Mutating a minibinder against a bacterial ferritin-like protein

The target was a bacterial ferritin-like domain-containing protein.

Target sequence: MDCEAIDGIIKEAKHVAKNVDDKEVLDAALLASAQAVEHYEITRYGTLIAWAKELGYTAAVKPLEANLNEEYATDKTLTSLAEKRVNRLAAA

Starting binder sequence: QSVKEIIASLFKAKLPLSEKTVEKLEKMIEKLKNDDDDDDDDDAEKLSRIINGVEEGIQKLTSKFLEILEQ

Backbone model:
Amino acid sequence: MDCEAIDGIIKEAKHVAKNVDDKEVLDAALLASAQAVEHYEITRYGTLIAWAKELGYTAAVKPLEANLNEEYATDKTLTSLAEKRVNRLAAA
Amino acid sequence: QSVKEIIASLFKAKLPLSEKTVEKLEKMIEKLKNDDDDDDDDDAEKLSRIINGVEEGIQKLTSKFLEILEQ
């Protein structure tokens, strides 16, 4: 079941991809969209893990934490990419 | 390598882990169905539906975003 938050993130990403011509602006907007996706996914995995622990379904925790850790790693890489862009633009 | 290509690579790398998690959750749900009368059967089924819905939504979001990046 899709929720409206997913549809909104995708709609904005499609809009940016179609309508932004400037490469630097497009890159920044796609990074922002990618991080929106990551933070949505991080939040959802966090909720699932908390529920699994509270309800005593500890066997579900380990697989969900593995996914959460991958989302954190992806977000960290996206943040580093965004920071490199800011530093490059500031040096110009 | 462009920002777009870097993002696509990152999202592709995480999809296989999500698929493995769905498989594990499906096995756990099947086990819960077979272990019917252990109380809290209603709560286990609710959690299973929530887990499946959220995992399916996450996989769909990641895949849809990849399609946008790779167009």

Every structure and outcome here came from computational prediction, and none from experiment.

Let's talk about phenylalanine 65 to lysine. In the binder's second helix, Phe65 lay against target Ala13, Ser33, Ala34 and Val37. The mutation badly hurt predicted binding, and no reliable complex emerged. A charged side chain probably suited this largely nonpolar patch poorly.

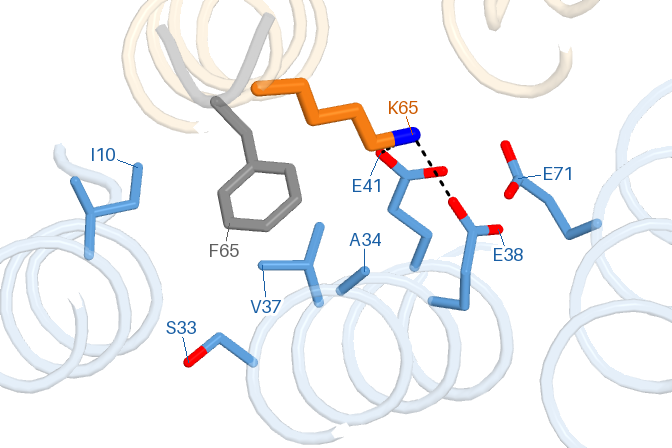
Phenylalanine 65 to lysine near target Ser33, Ala34 and Val37, with the old side chain gray, the new orange and target residues blue. Only one of the repeated predictions is pictured each time, with dashes for its possible hydrogen bonds; the text goes by what most predictions agree on, which may be fewer bonds.

The next change was valine 54 to glutamate, where the valine touched target Arg44 and Leu48. The predicted hold became tighter. Glu54 kept the Leu48 contact and formed a salt bridge with Arg44, the likely source of the gain. This mutant became the parent.

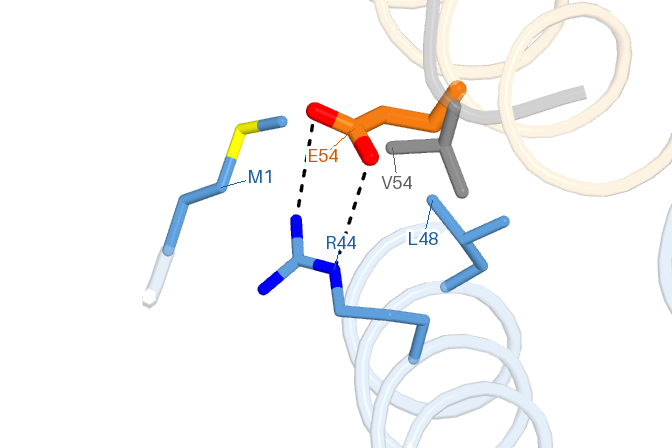
Valine 54 to glutamate, beside target Arg44 and Leu48.

Leucine 61 to alanine shortened a side chain that reached target Ile6, Ile10, Val37, Tyr40 and Glu41. Predicted binding was judged worse than the parent's. Alanine lost Ile10 and Val37, presumably leaving a hydrophobic space underfilled.

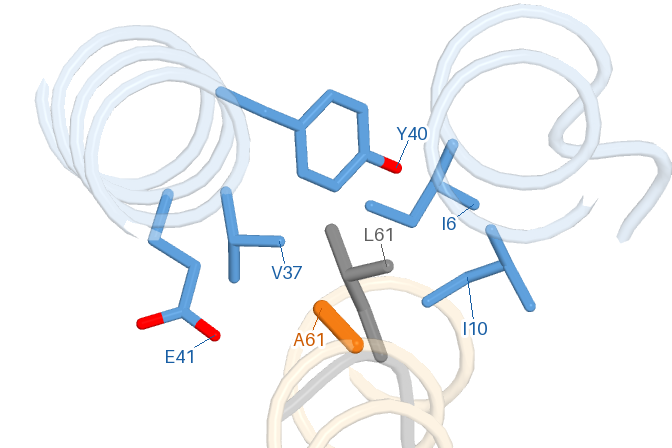
Leucine 61 to alanine, among target Ile6, Ile10, Val37 and Tyr40.

Another mutant combined leucine 17 to aspartate, isoleucine 50 to aspartate and glutamate 54 to leucine. Leu17 had contacted target Ala66, Asn67 and Glu70, Ile50 had grazed Trp51, and Glu54 had paired with Arg44. One would expect this mutant to bind more weakly. Asp17 sat near the like-charged Glu70, Asp50 lay against Trp51, and Leu54 could not form the salt bridge. Any of these might have contributed.

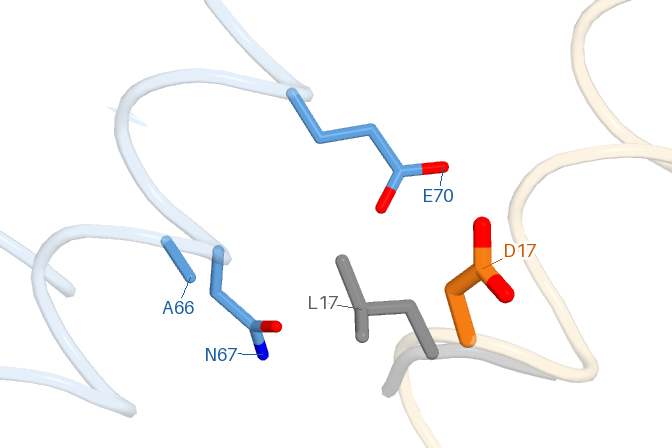
Leucine 17 to aspartate, near target Ala66, Asn67 and Glu70.

Isoleucine 58 rested against target Glu41, Arg44 and Tyr45. Following its mutation to methionine, predicted binding was enhanced, and this mutant became the parent. Met58 touched the same residues, so the contacts offered little explanation, though its flexible chain may have fitted better.

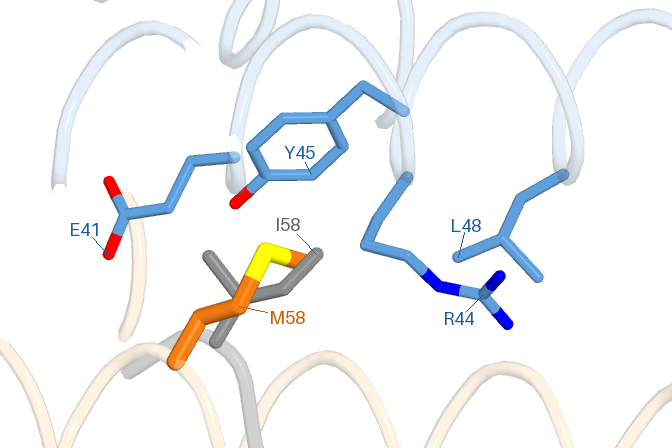
Isoleucine 58 to methionine, beside target Glu41, Arg44 and Tyr45.

In the binder's first helix, isoleucine 7 met target Leu31 and Ala34. Once methionine was introduced there, the predicted interaction weakened sharply, with no dependable binding arrangement. Both residues are hydrophobic, and the cause was unclear.

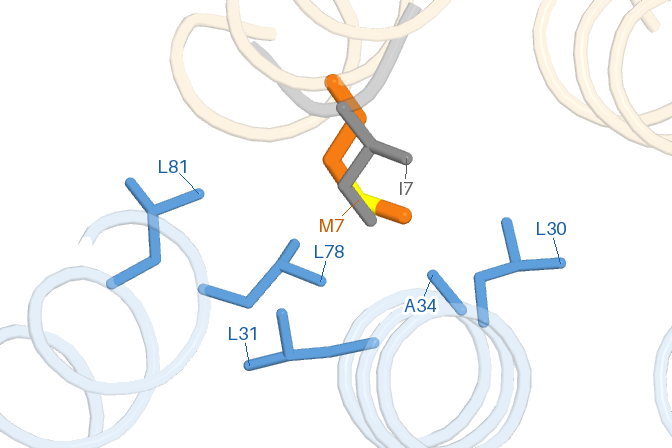
Isoleucine 7 to methionine, near target Leu30, Leu31 and Ala34.

Consider glutamate 54 to tyrosine together with phenylalanine 65 to serine and isoleucine 68 to valine. Glu54 had paired with target Arg44, Phe65 had covered the patch around Ala34, and Ile68 had touched Ile10, Ala13 and Lys14. The combination greatly hurt predicted binding and could not be placed confidently on the target. Losing Phe65 again was a plausible cause, but was not isolated here.

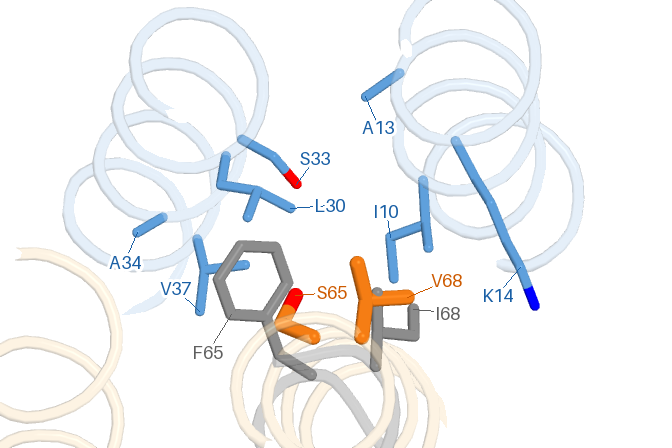
Phenylalanine 65 to serine and isoleucine 68 to valine, near target Ile10, Ala13 and Val37.

The next change, methionine 58 to aspartate, replaced the residue lying against target Glu41, Arg44 and Tyr45. The predicted hold was far looser, and no trustworthy complex was found. Aspartate probably sacrificed nonpolar packing while bringing a negative charge near Glu41.

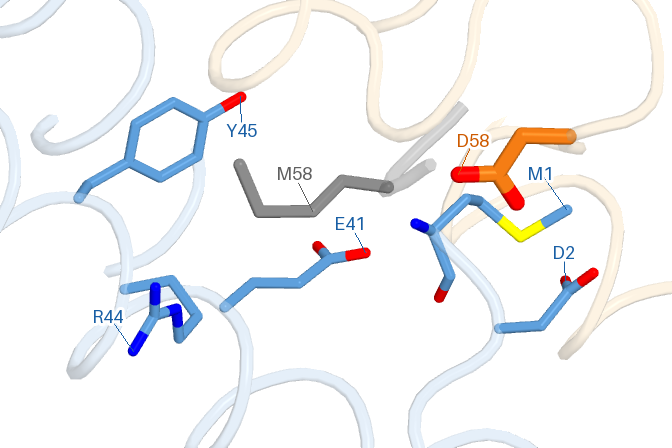
Methionine 58 to aspartate, overlaid on the parent's pose near target Glu41, Arg44 and Tyr45.

Phenylalanine 65 to leucine altered the side chain spanning target Ile10, Ala13, Ser33, Ala34 and Val37. Predicted binding was judged worse. Leucine retained only Ala34, suggesting that this patch needed the ring's breadth as well as its hydrophobicity.

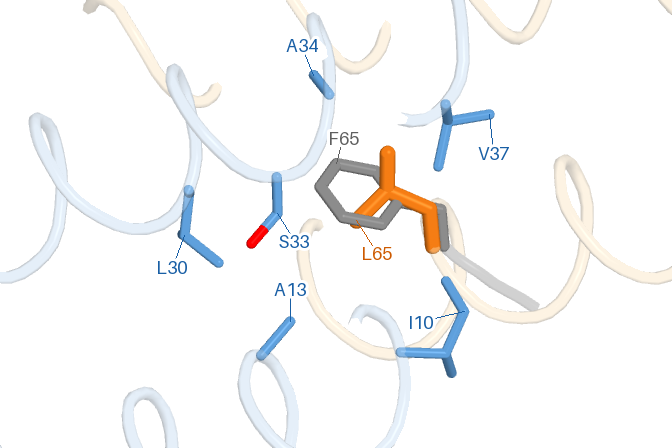
Phenylalanine 65 to leucine, facing target Ala13, Ser33, Ala34 and Val37.

Serine 18 to glutamine lengthened a first-helix residue that only brushed target Asn67. One would expect this mutant to bind more tightly, and it became the parent. Gln18 formed hydrogen bonds with target Glu41, Tyr45 and Glu71, apparently reaching polar groups too distant for serine.

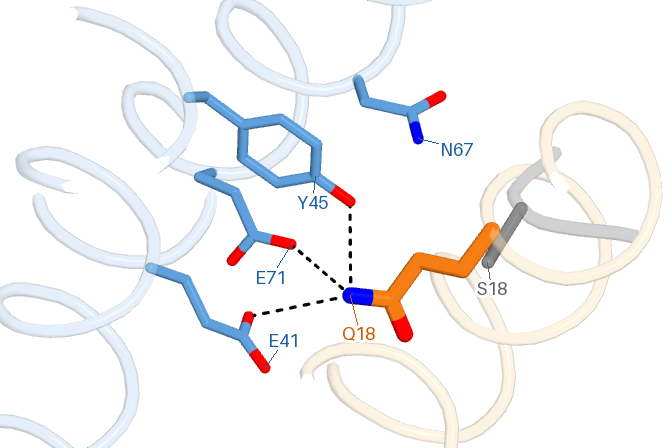
Serine 18 to glutamine, among target Glu41, Tyr45, Asn67 and Glu71.

Isoleucine 7 to leucine came with lysine 60 to aspartate and lysine 64 to glutamate. Ile7 had touched target Leu30, Leu31 and Ala34, Lys60 had grazed Asp2, and Lys64 had rested on Ile10. Following these mutations, predicted binding was greatly reduced. Leu7 kept its partners, Asp60 had no lasting contact, and Glu64 scarcely reached Ile10. Binder Lys14 also lost its salt bridge to target Glu41. Two charge reversals against an acidic target may have been costly, though neither was tested alone.

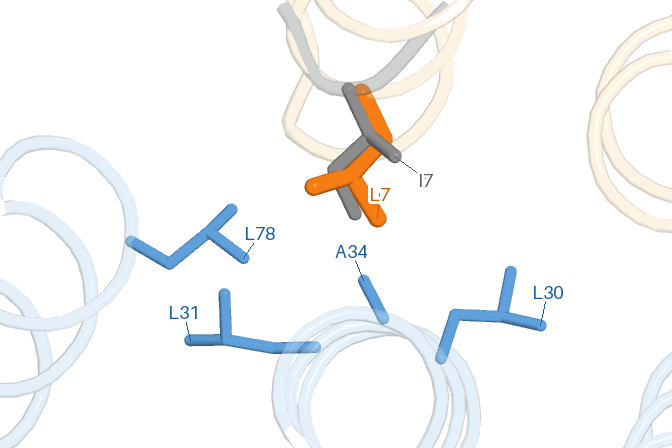
Isoleucine 7 to leucine, beside target Leu30, Leu31 and Ala34.

The next mutant carried lysine 4 to arginine, alanine 44 to isoleucine and glutamate 55 to valine. Lys4 had touched target Leu30, Ala44 had no stable partner, and Glu55 had hydrogen-bonded to Tyr45 and Asn67. Once these were introduced, the predicted interaction strengthened, giving a new parent. Arg4 stayed on Leu30, Ile44 packed against Tyr57, and Val55 lightly touched Tyr45, Leu48 and Leu64. Added nonpolar contact may have outweighed the lost hydrogen bonds, but no single mutation could be credited.

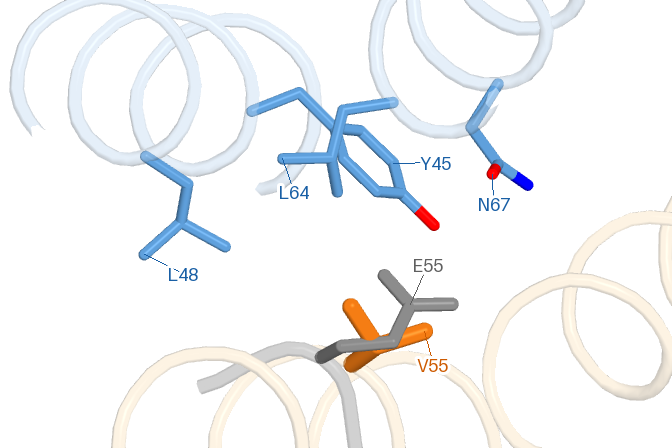
Glutamate 55 to valine, near target Tyr45, Leu48, Leu64 and Asn67.

Let's turn to isoleucine 7 to methionine, glutamate 23 to serine and lysine 64 to glutamate. Ile7 had met target Leu31 and Ala34, Glu23 had no regular partner, and Lys64 had touched Ile10. Together they left predicted binding about the same, and the parent was kept. Met7 shifted to Leu30 and Leu31, Ser23 stayed free, and Glu64 just brushed Ile10. Methionine's earlier penalty therefore seemed to depend on the surrounding sequence.

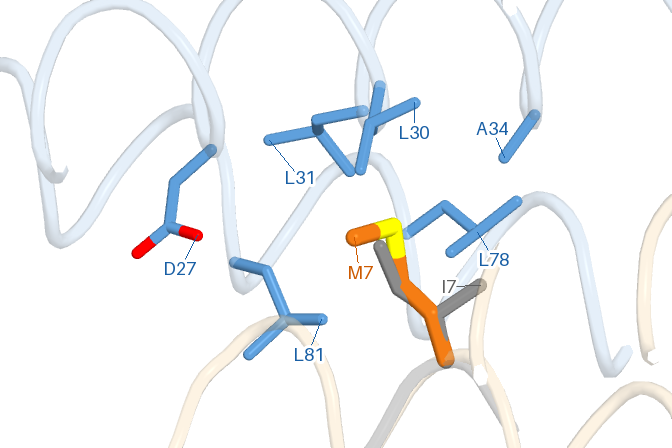
Isoleucine 7 to methionine, near target Asp27, Leu30, Leu31 and Ala34.

Another change paired isoleucine 7 to methionine with alanine 13 to serine. Ile7 had contacted target Leu31 and Ala34, while binder Ala13 had grazed target Glu70. The predicted hold was neither appreciably tighter nor looser, so the parent stayed. Met7 again exchanged Ala34 for Leu30, perhaps an even trade, and Ser13 remained marginal.

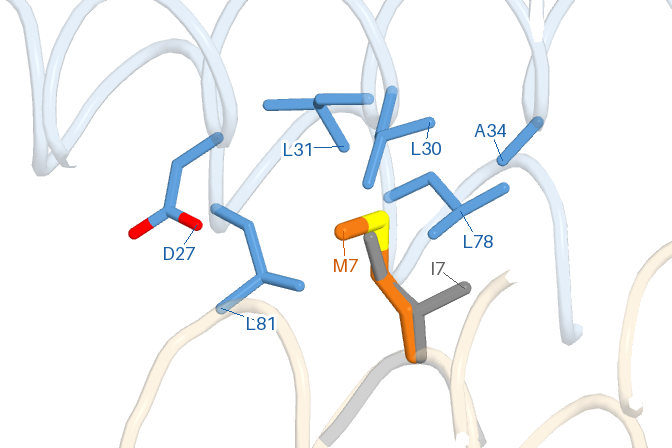
Isoleucine 7 to methionine, with target Leu30, Leu31, Leu78 and Leu81.

Alanine 13 to serine was also combined with isoleucine 29 to threonine. Binder Ala13 had only skimmed target Glu70, and Ile29 had no consistent contact. Predicted binding was judged better, and this mutant became the parent. Ser13 still skimmed Glu70 and Thr29 brushed Tyr57, too little to explain the gain. Binder Leu25 and Leu32 gained contacts with target Ala60 and Tyr57, so the benefit may have been indirect.

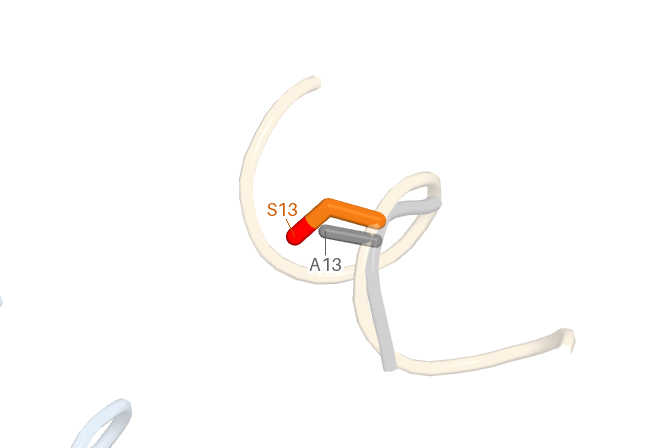
Alanine 13 to serine, with no target residue near enough to draw.

Leucine 10 to phenylalanine, leucine 47 to valine and leucine 61 to tyrosine came together. Leu10 had touched target Thr77 and Leu78; Leu47 had touched Trp51, Leu55 and Tyr57; and Leu61 had touched Ile6, Ile10, Val37 and Tyr40. One would expect this mutant to bind far more weakly. Phe10 kept only Thr77 and Val47 only Leu55, while Tyr61 kept Ile6 and hydrogen-bonded to Asp7. All three lost hydrophobic partners, probably through poorer shape matching.

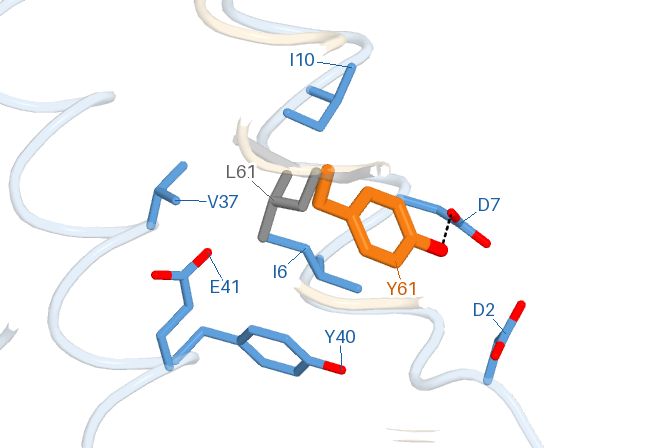
Leucine 61 to tyrosine, near target Ile6, Asp7, Ile10 and Val37.

Glutamine 18 to methionine was joined by glutamate 26 to lysine and glutamate 54 to tyrosine. Gln18 had hydrogen-bonded to target Glu41 and Glu71, Glu26 had no lasting partner, and Glu54 had paired with Arg44. Following these mutations, predicted binding was essentially unaltered, and the parent remained. Met18 made only light contacts and Lys26 none, while Tyr54 packed against target Met1, Arg44, Leu48 and Trp51. That broader packing may have offset the lost polar interactions.

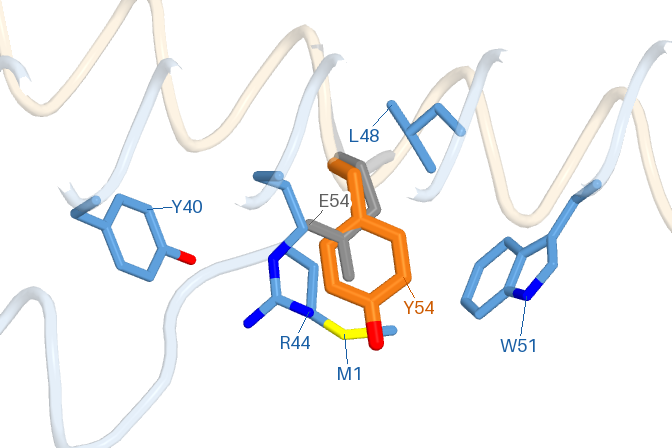
Glutamate 54 to tyrosine, among target Met1, Arg44, Leu48 and Trp51.

The best design was the parent that arose from alanine 13 to serine with isoleucine 29 to threonine. It also carried Arg4, Gln18, Ile44, Glu54, Val55 and Met58, and was predicted to bind far better than the starting binder.

Final binder sequence: QSVREIIASLFKSKLPLQEKTVEKLEKMTEKLKNDDDDDDDDDIEKLSRIINGEVEGMQKLTSKFLEILEQ

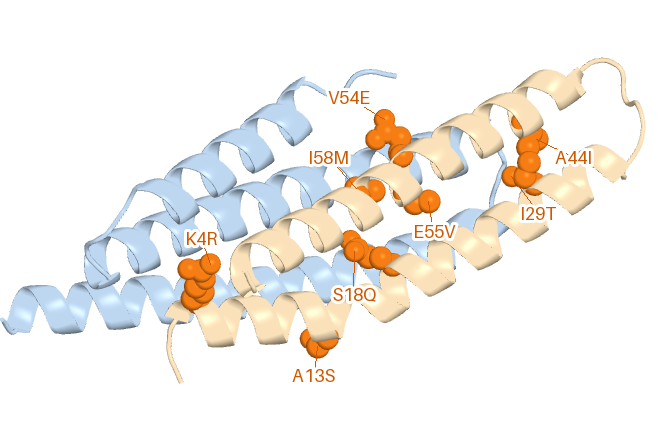
The whole final complex, with the target pale blue, the binder pale orange and side chains differing from the start as orange spheres.

Overall, the predictions favored well-fitted hydrophobic side chains along the binder's second helix: phenylalanine at 65 over target Ala13, Ala34 and Val37, leucine at 61 against Ile10 and Val37, and methionine at 58 beside Tyr45. Binder Ile7, Leu10, Ile44 and Leu47 supplied further nonpolar packing, although their individual contributions were less certain.

At the target's charged residues, the predictions favored long polar partners: glutamine at 18 reaching Glu41 and Glu71, and glutamate at 54 opposite Arg44, though methionine and tyrosine were tolerated there in combination. Binder Lys14, never mutated, formed salt bridges with target Glu38, Glu41 and Glu71. The predictions disfavored shrinking binder positions 61 or 65, placing lysine at 65 or aspartate at 58 and, less certainly, adding negative charge near the target's acidic residues.